Target, a bacterial Fido domain-containing protein: MSATYLGLEDLLALADDLGVLQVRDLGLLASAAQRPATSLYGEEVYPALADKAAVVLESIVRNDPLIDGNKRLGWLSMVVFLGLNGVDLDVEDDDAYEIVISVAEGCRAWQATAAWLREHGVGD

Starting design, a 63-residue minibinder: MTEREIEIEKQQRMAILIIKALALFEPEGPTLEQVKRTLRYAFGRAGKELDEENIEFLKRVMQ

Folding the sequences together gives this model.
Amino acid sequence: MSATYLGLEDLLALADDLGVLQVRDLGLLASAAQRPATSLYGEEVYPALADKAAVVLESIVRNDPLIDGNKRLGWLSMVVFLGLNGVDLDVEDDDAYEIVISVAEGCRAWQATAAWLREHGVGD
Amino acid sequence: MTEREIEIEKQQRMAILIIKALALFEPEGPTLEQVKRTLRYAFGRAGKELDEENIEFLKRVMQ
């Protein structure tokens, strides 16, 4: 089964719902929407669901497509993406906060986020 | 379980995920309307409607 992805219109709707629909760079937001589905020479670059989720988070939290609210949008978008794909992410709030902050600061690569997600029930 | 019952449970799990996600960076937590809109949007992508039973579920959980 192929994954269900969030498109640009989905990210804009989530940002609007959060009250942070002040877009700094629409191209970065569009790129965030496309990244998890990236294919190269007919093969997915991010084949595992945890990998897809981690790059959704990184693309929004680190790359700052919005004026404000990138952390909120990034986490919400990742959670919704996982939920649409059948994964209920059940993690402690302090752990979630630490992950998001470390990604925003550039201290955590998406591969580390993906490993953490696998430890918390995001399987292939 | 019936297909409707499966969908109701799926929506309830997603609702709890959304409440937790919205609350992570908001000290007062989300409003009922924020959660409803996000859920309607998420399930609208799959061609599904928010079940009325789950609107009542949200009201109970968020009281």

The site on the target is largely helical. It has a nonpolar stretch (L18, W75, L76, V79, V80, G83, L84), acidic groups at D10, D16 and D17 and again at D88, D90 and D93, and a patch where K71 and R72 meet Y97 and V100. The binder faces it with two helices and the loop between them. All structures here are computed, and each outcome is a prediction drawn from those models rather than a measurement. Each step mutates the template, meaning the best design so far, and every mutation is in the binder.

In step 1, the R13->K/R37->Y/T38->H form of the binder is predicted to grip the target less tightly. In the template, R13 on helix 1 forms a salt bridge with target D88, while R37 and T38 on helix 2 hold target D17 by a salt bridge and a hydrogen bond. The variant has no reliable pose, so lost charge pairing at D17 is only a possible cause.

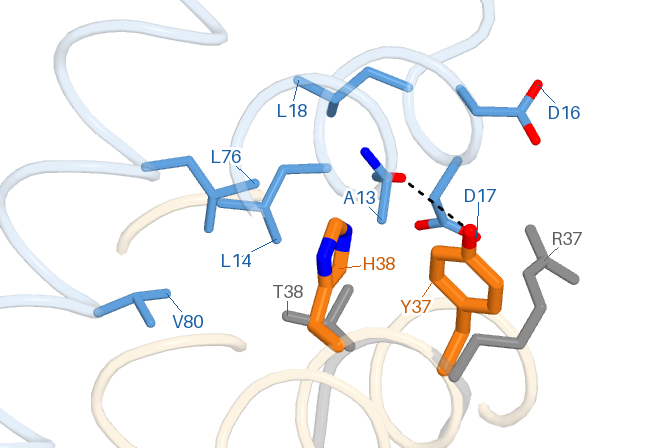
T38->H and R37->Y, with old side chains in gray, new ones in orange, and target residues including L14, D16 and D17 in blue. In every panel, a dashed line is a polar contact in that particular model; the description keeps to bonds found in a majority of the models.

In step 2, the I18->V/Q34->Y variant probably binds less strongly, going by the model. Binder I18 only grazes target V80, and binder Q34 hydrogen bonds to the backbone of target D17. A tyrosine may be too bulky to keep that bond, but the variant cannot be placed with confidence.

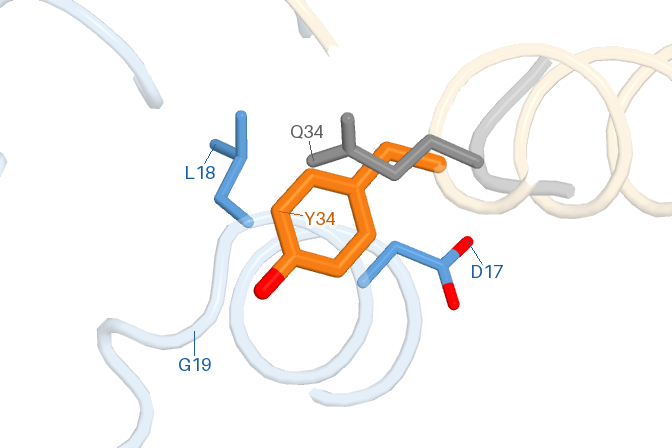
Q34->Y beside target D17, L18 and G19.

In step 3, A21->M/Y41->R/R45->W is expected to lower affinity. The template's A21 rests against target L76 and V79, while its Y41 and R45 engage target D10 through a hydrogen bond and a salt bridge. The new pose is uncertain, and either crowding at 21 or disruption around D10 could be responsible.

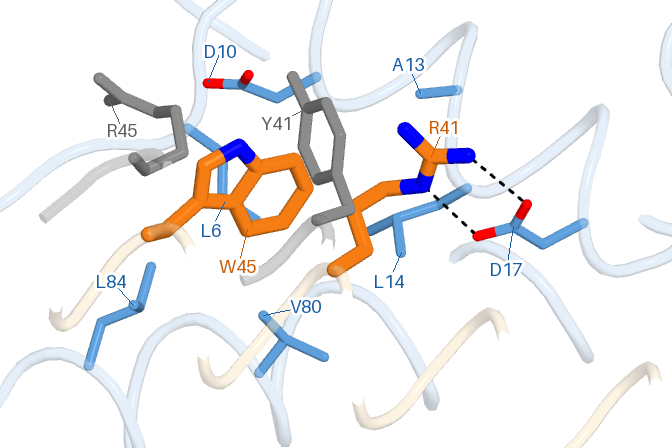
R45->W and Y41->R near target L6, D10, A13 and L84.

In step 4, the L22->P/L24->G/R37->L form has a looser predicted grip. Binder L22 ordinarily meets target L18 and L76, and binder L24, in the loop, covers target W75, D93 and A96. No dependable pose emerges. On general grounds, proline could distort the end of helix 1, glycine gives up nonpolar surface, and leucine at 37 has no charge to offer target D17.

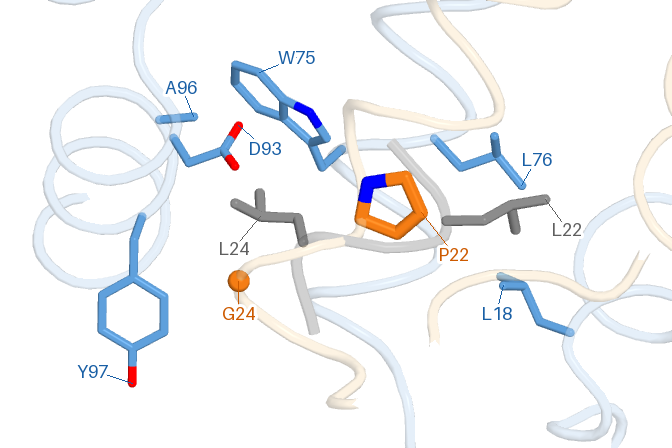
L24->G and L22->P, with the variant laid onto the earlier design's pose, near target L18, W75, L76 and A96.

In step 5, the A21->W/L22->V variant is predicted to bind less strongly. Both original residues touch target L76 from the end of helix 1. Tryptophan may not fit where alanine sits, though the model is too unsure of the placement to show this.

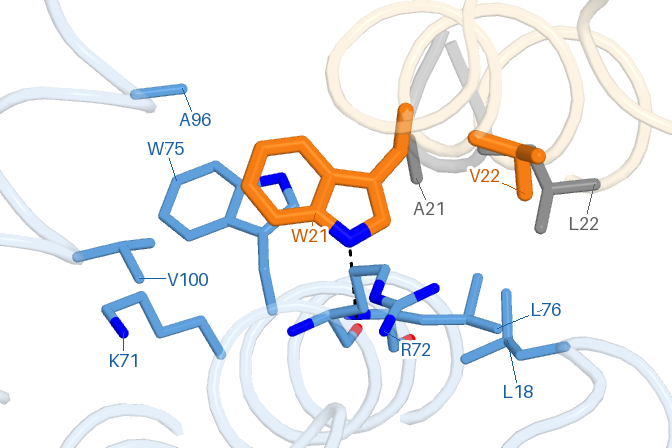
A21->W and L22->V among target L18, R72, W75 and L76.

In step 6, L17->I/A46->M is expected to raise affinity greatly. On helix 1, I17 keeps the leucine's contacts with target D88 and L89 and adds V79 and D90. On helix 2, M46 reaches target G83 and L84, where alanine has no consistent contact. Binder K20 also gains a hydrogen bond to the backbone of target V91. Fuller nonpolar packing plausibly helps, though neither mutation is tested alone. This variant becomes the template.

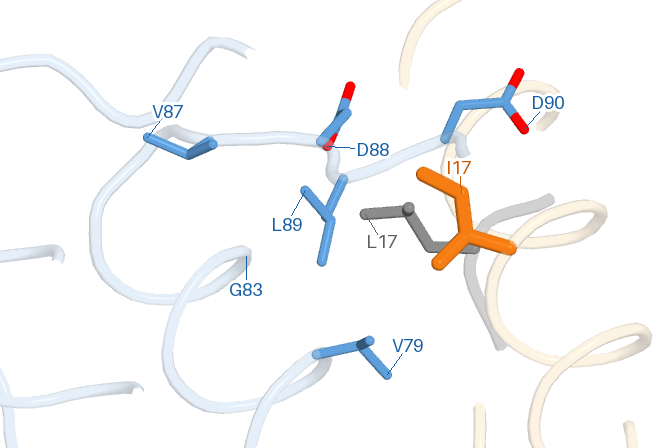
L17->I against target V79, D88, L89 and D90.

In step 7, the R37->K/R45->H form is modelled as gripping far less tightly. Binder K37 moves its salt bridge from target D17 to D16. Binder H45 hydrogen bonds to target D10 and still touches L84, but lacks the arginine's salt bridge to D10 and its bond to the backbone of target Y5. The shorter, mostly neutral histidine looks the likelier cause.

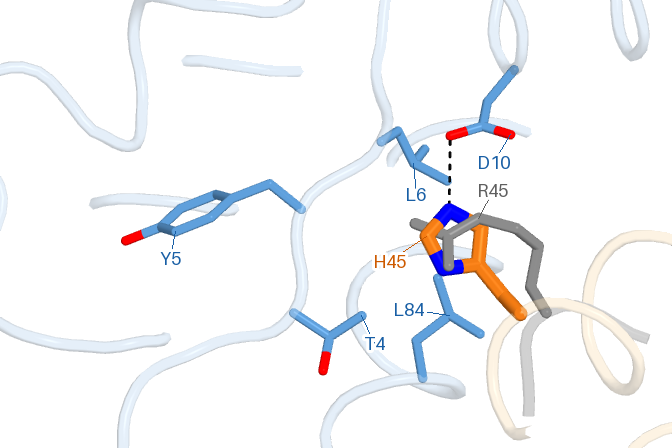
R45->H near target Y5, D10 and L84.

In step 8, the T38->N/M46->F variant probably binds much less strongly, by the computed ranking. Binder T38 lightly brushes target L14, D17 and L76, and binder M46 lies on target G83 and L84. A rigid ring may fit that surface less well than flexible methionine, but there is no trustworthy pose to check.

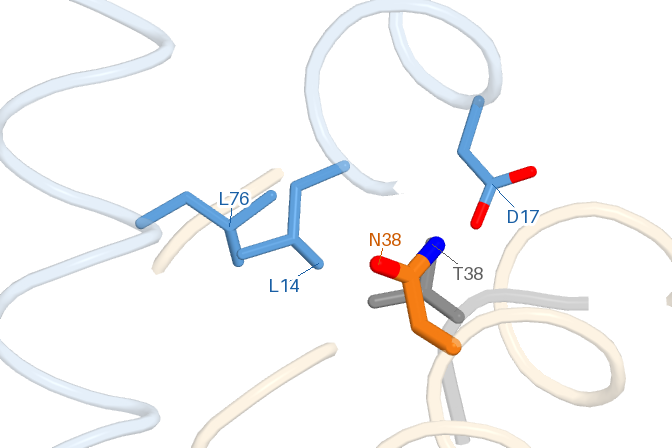
T38->N near target L14, D17 and L76.

In step 9, K20->N/A21->Y/F25->D is expected to lower affinity sharply. The template's K20 pairs with target D90, and its loop residue F25 nestles among target K71, R72, Y97, V100 and I101. The variant's placement is unresolved. It removes a positive charge, enlarges a small residue and puts a carboxylate where a ring sat, any of which could hurt.

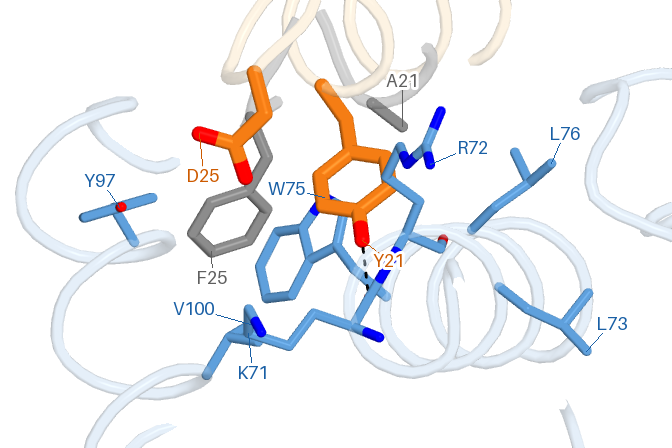
A21->Y and F25->D among target K71, R72, L76, Y97 and V100.

In step 10, the R37->K/D51->T form is predicted to grip more tightly. Where arginine bridges only to target D17, K37 bridges to both D16 and D17 and lies against D17. Binder position 51, in a loop, has no lasting target contact before or after. The broader charge pairing is the visible explanation, although removing an acid could also help against an acidic target. Both mutations enter the template, and the result points further toward R45->H as the problem in step 7.

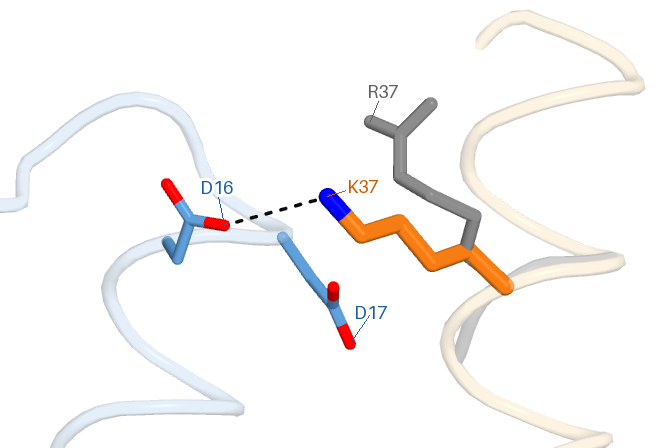
R37->K beside target D16 and D17.

In step 11, the I17->R/K20->N variant is computed to bind about as strongly. Binder R17 trades contact with target V79 and L89 for salt bridges to D88 and D90. Binder N20 loses the lysine's links to target D90 and V91 and only skims D93. The gains and losses seem to cancel, and the template stays.

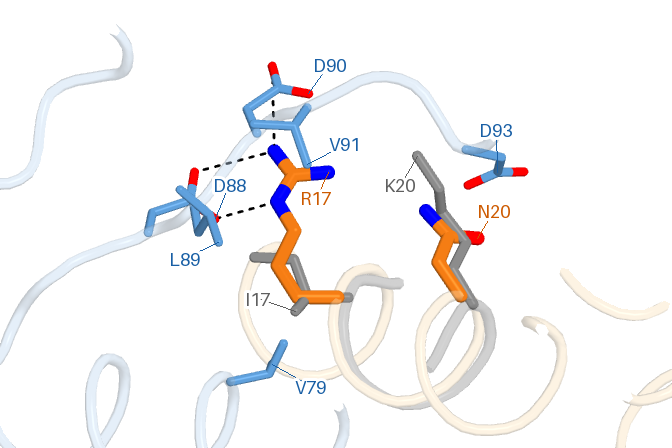
I17->R and K20->N along target D88, D90, V91 and D93.

In step 12, A21->F/Q34->V/R45->N is expected to lower affinity a great deal. The model finds no convincing pose. Position 21 again receives a bulky residue, valine cannot make a side-chain hydrogen bond to the backbone of target D17, and asparagine cannot form a salt bridge with target D10. Their shares of the loss are unknown.

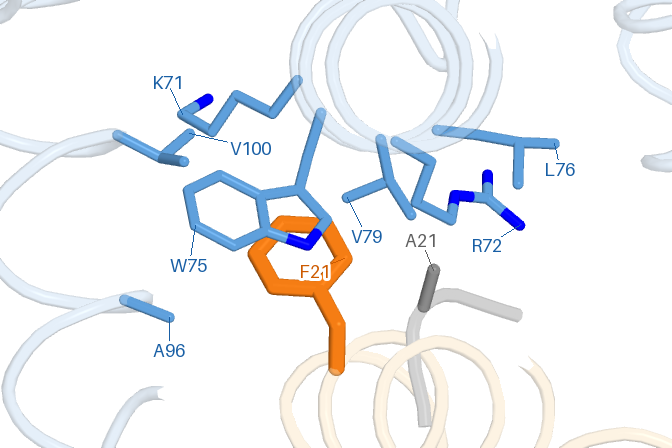
A21->F among target W75, L76, V79 and A96.

In step 13, the K10->N/F25->K form has a far weaker predicted grip. Binder position 10 hardly reaches target D88 with either residue. Binder K25 keeps only target Y97 of the ring's packing partners and brings a positive charge close to target K71, while binder L24 slips off target A96. Lost packing and charge repulsion at 25 are the likely reasons.

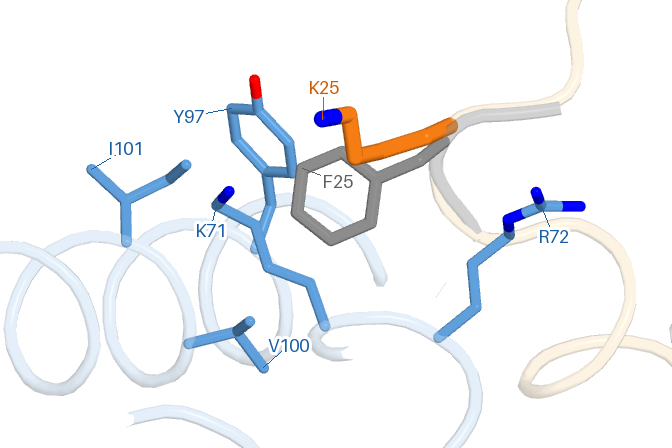
F25->K among target K71, R72, Y97, V100 and I101.

In step 14, the A23->M/R45->K/M46->I variant is predicted to bind far less strongly. Binder position 23 has no stable contact either way. K45 keeps the salt bridge with target D10 but loses the bond to the Y5 backbone, and I46 touches target L84 but no longer G83. Binder L22, L24 and F25 also lose some packing. This suggests that charge alone at 45, or nonpolar character alone at 46, may not be enough.

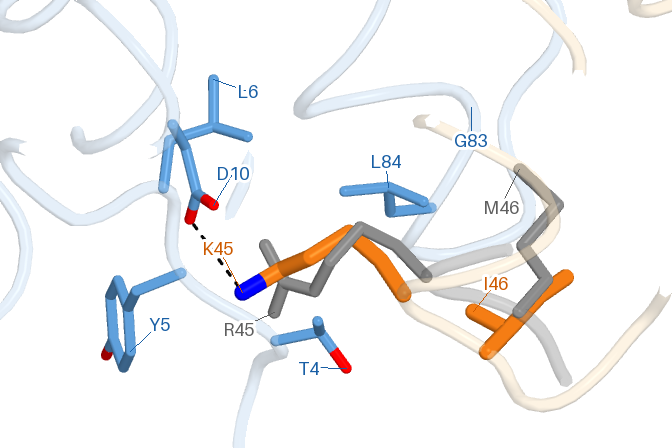
R45->K and M46->I near target Y5, D10, G83 and L84.

In step 15, I17->Y/E26->V/A42->Q is expected to cut affinity steeply. Binder Y17 stays on target D88 and D90 but leaves V79 and L89, and V26 gives up the loop's salt bridge to target R72. Binder Q42 makes only glancing contact around target G83, from which binder M14 and M46 both withdraw. The lost bridge and thinner packing may both contribute.

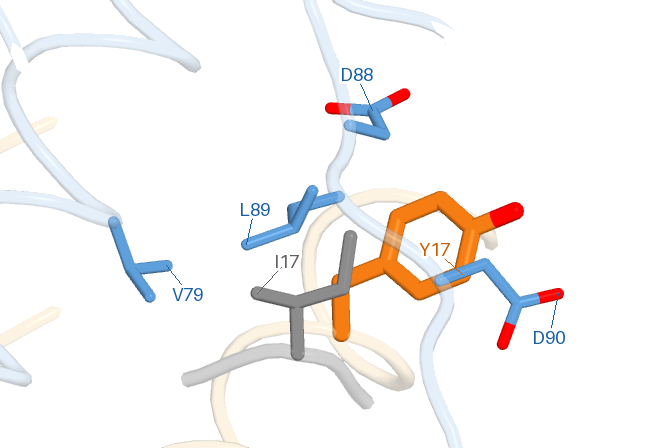
I17->Y beside target V79, D88, L89 and D90.

In step 16, the I17->R/T31->S form is modelled as gripping about as tightly as the template, which is retained. Binder loop position 31 has no regular partner on the target. R17 again exchanges nonpolar contacts for salt bridges to target D88 and D90, while binder K20 loses its own bridge to D90. As in step 11, this looks like an even trade.

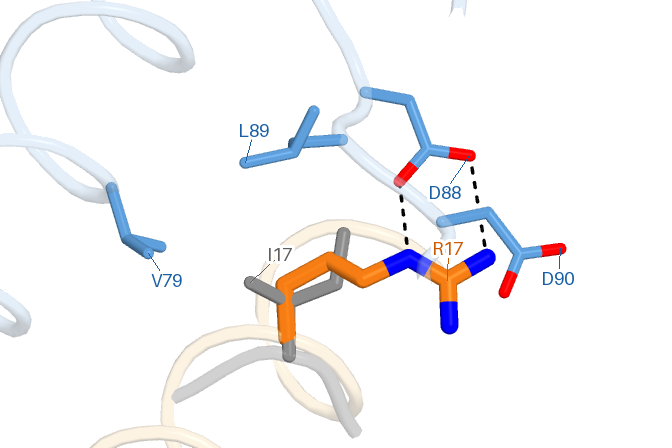
I17->R beside target V79, D88, L89 and D90.

In step 17, the M14->F/E26->D/Y41->H variant probably binds more strongly, according to the prediction. Binder F14 still covers target G83. D26 keeps the salt bridge to target R72 and now also lies against that residue, and H41 keeps the hydrogen bond to target D10 while leaving A13. Contact with target V79 passes from binder I17 to A21. These small shifts do not clearly explain the gain. All three mutations enter the template.

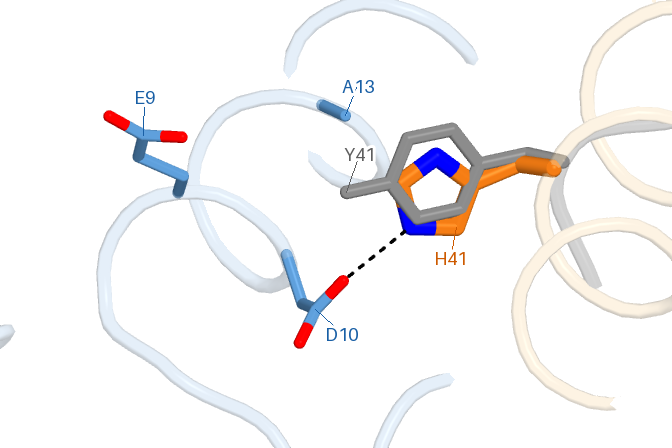
Y41->H near target E9, D10 and A13.

In step 18, K20->V/A21->V is expected to lower affinity severely. Binder V20 loses the salt bridge to target D90 and the bond to the V91 backbone, and V21 meets target W75 instead of L76 and V79. Binder F14, I17 and Q34 lose contacts while T38 and H41 gain some, suggesting that the whole binder shifts on the site.

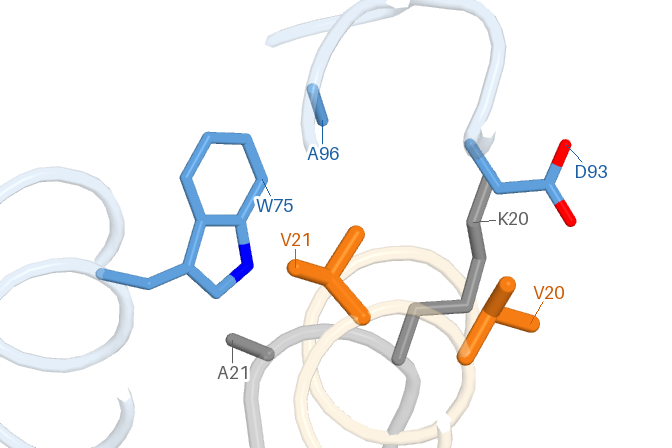
A21->V and K20->V, with the old binder laid onto the new pose, near target W75, D93 and A96.

The best design overall is the variant from step 17, predicted to bind far more strongly than the start and modelled with a confident interface. It carries M14->F/L17->I/E26->D/R37->K/Y41->H/A46->M/D51->T.

Its sequence: MTEREIEIEKQQRFAIIIIKALALFDPEGPTLEQVKKTLRHAFGRMGKELTEENIEFLKRVMQ

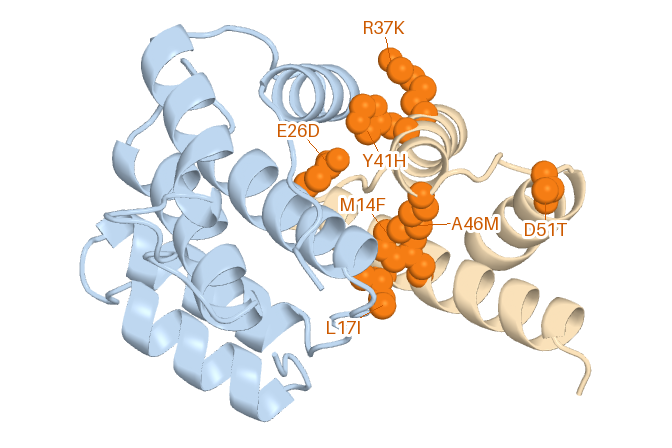
The whole final complex, with the target in pale blue, the binder in pale orange and the side chains that differ from the start as orange spheres.

The predictions favor a binder that fits closely over the target's nonpolar stretch and pairs with the charges around it. On helix 1, that means phenylalanine or methionine at 14 over target G83, isoleucine at 17 against target D88 to D90 (with arginine a comparable option), and lysine at 20 for target D90 and the V91 backbone. A small alanine at 21 and leucine at 22 cover target L76. In the loop, they favor leucine at 24, phenylalanine at 25 for the patch around target Y97, and an acid at 26 for target R72.

On helix 2, the preferred set is Q34, K37 and T38 around target D16 and D17, a hydrogen-bonding residue at 41 for target D10, arginine at 45 for both D10 and the Y5 backbone, and methionine at 46 over target G83 and L84. The predictions argue against enlarging position 21, putting a charge at 25, replacing R45, or using a branched or aromatic residue at 46. Because every step combines mutations, these preferences are inferences, and they are firmest where the pattern recurs, at binder positions 21, 25 and 45.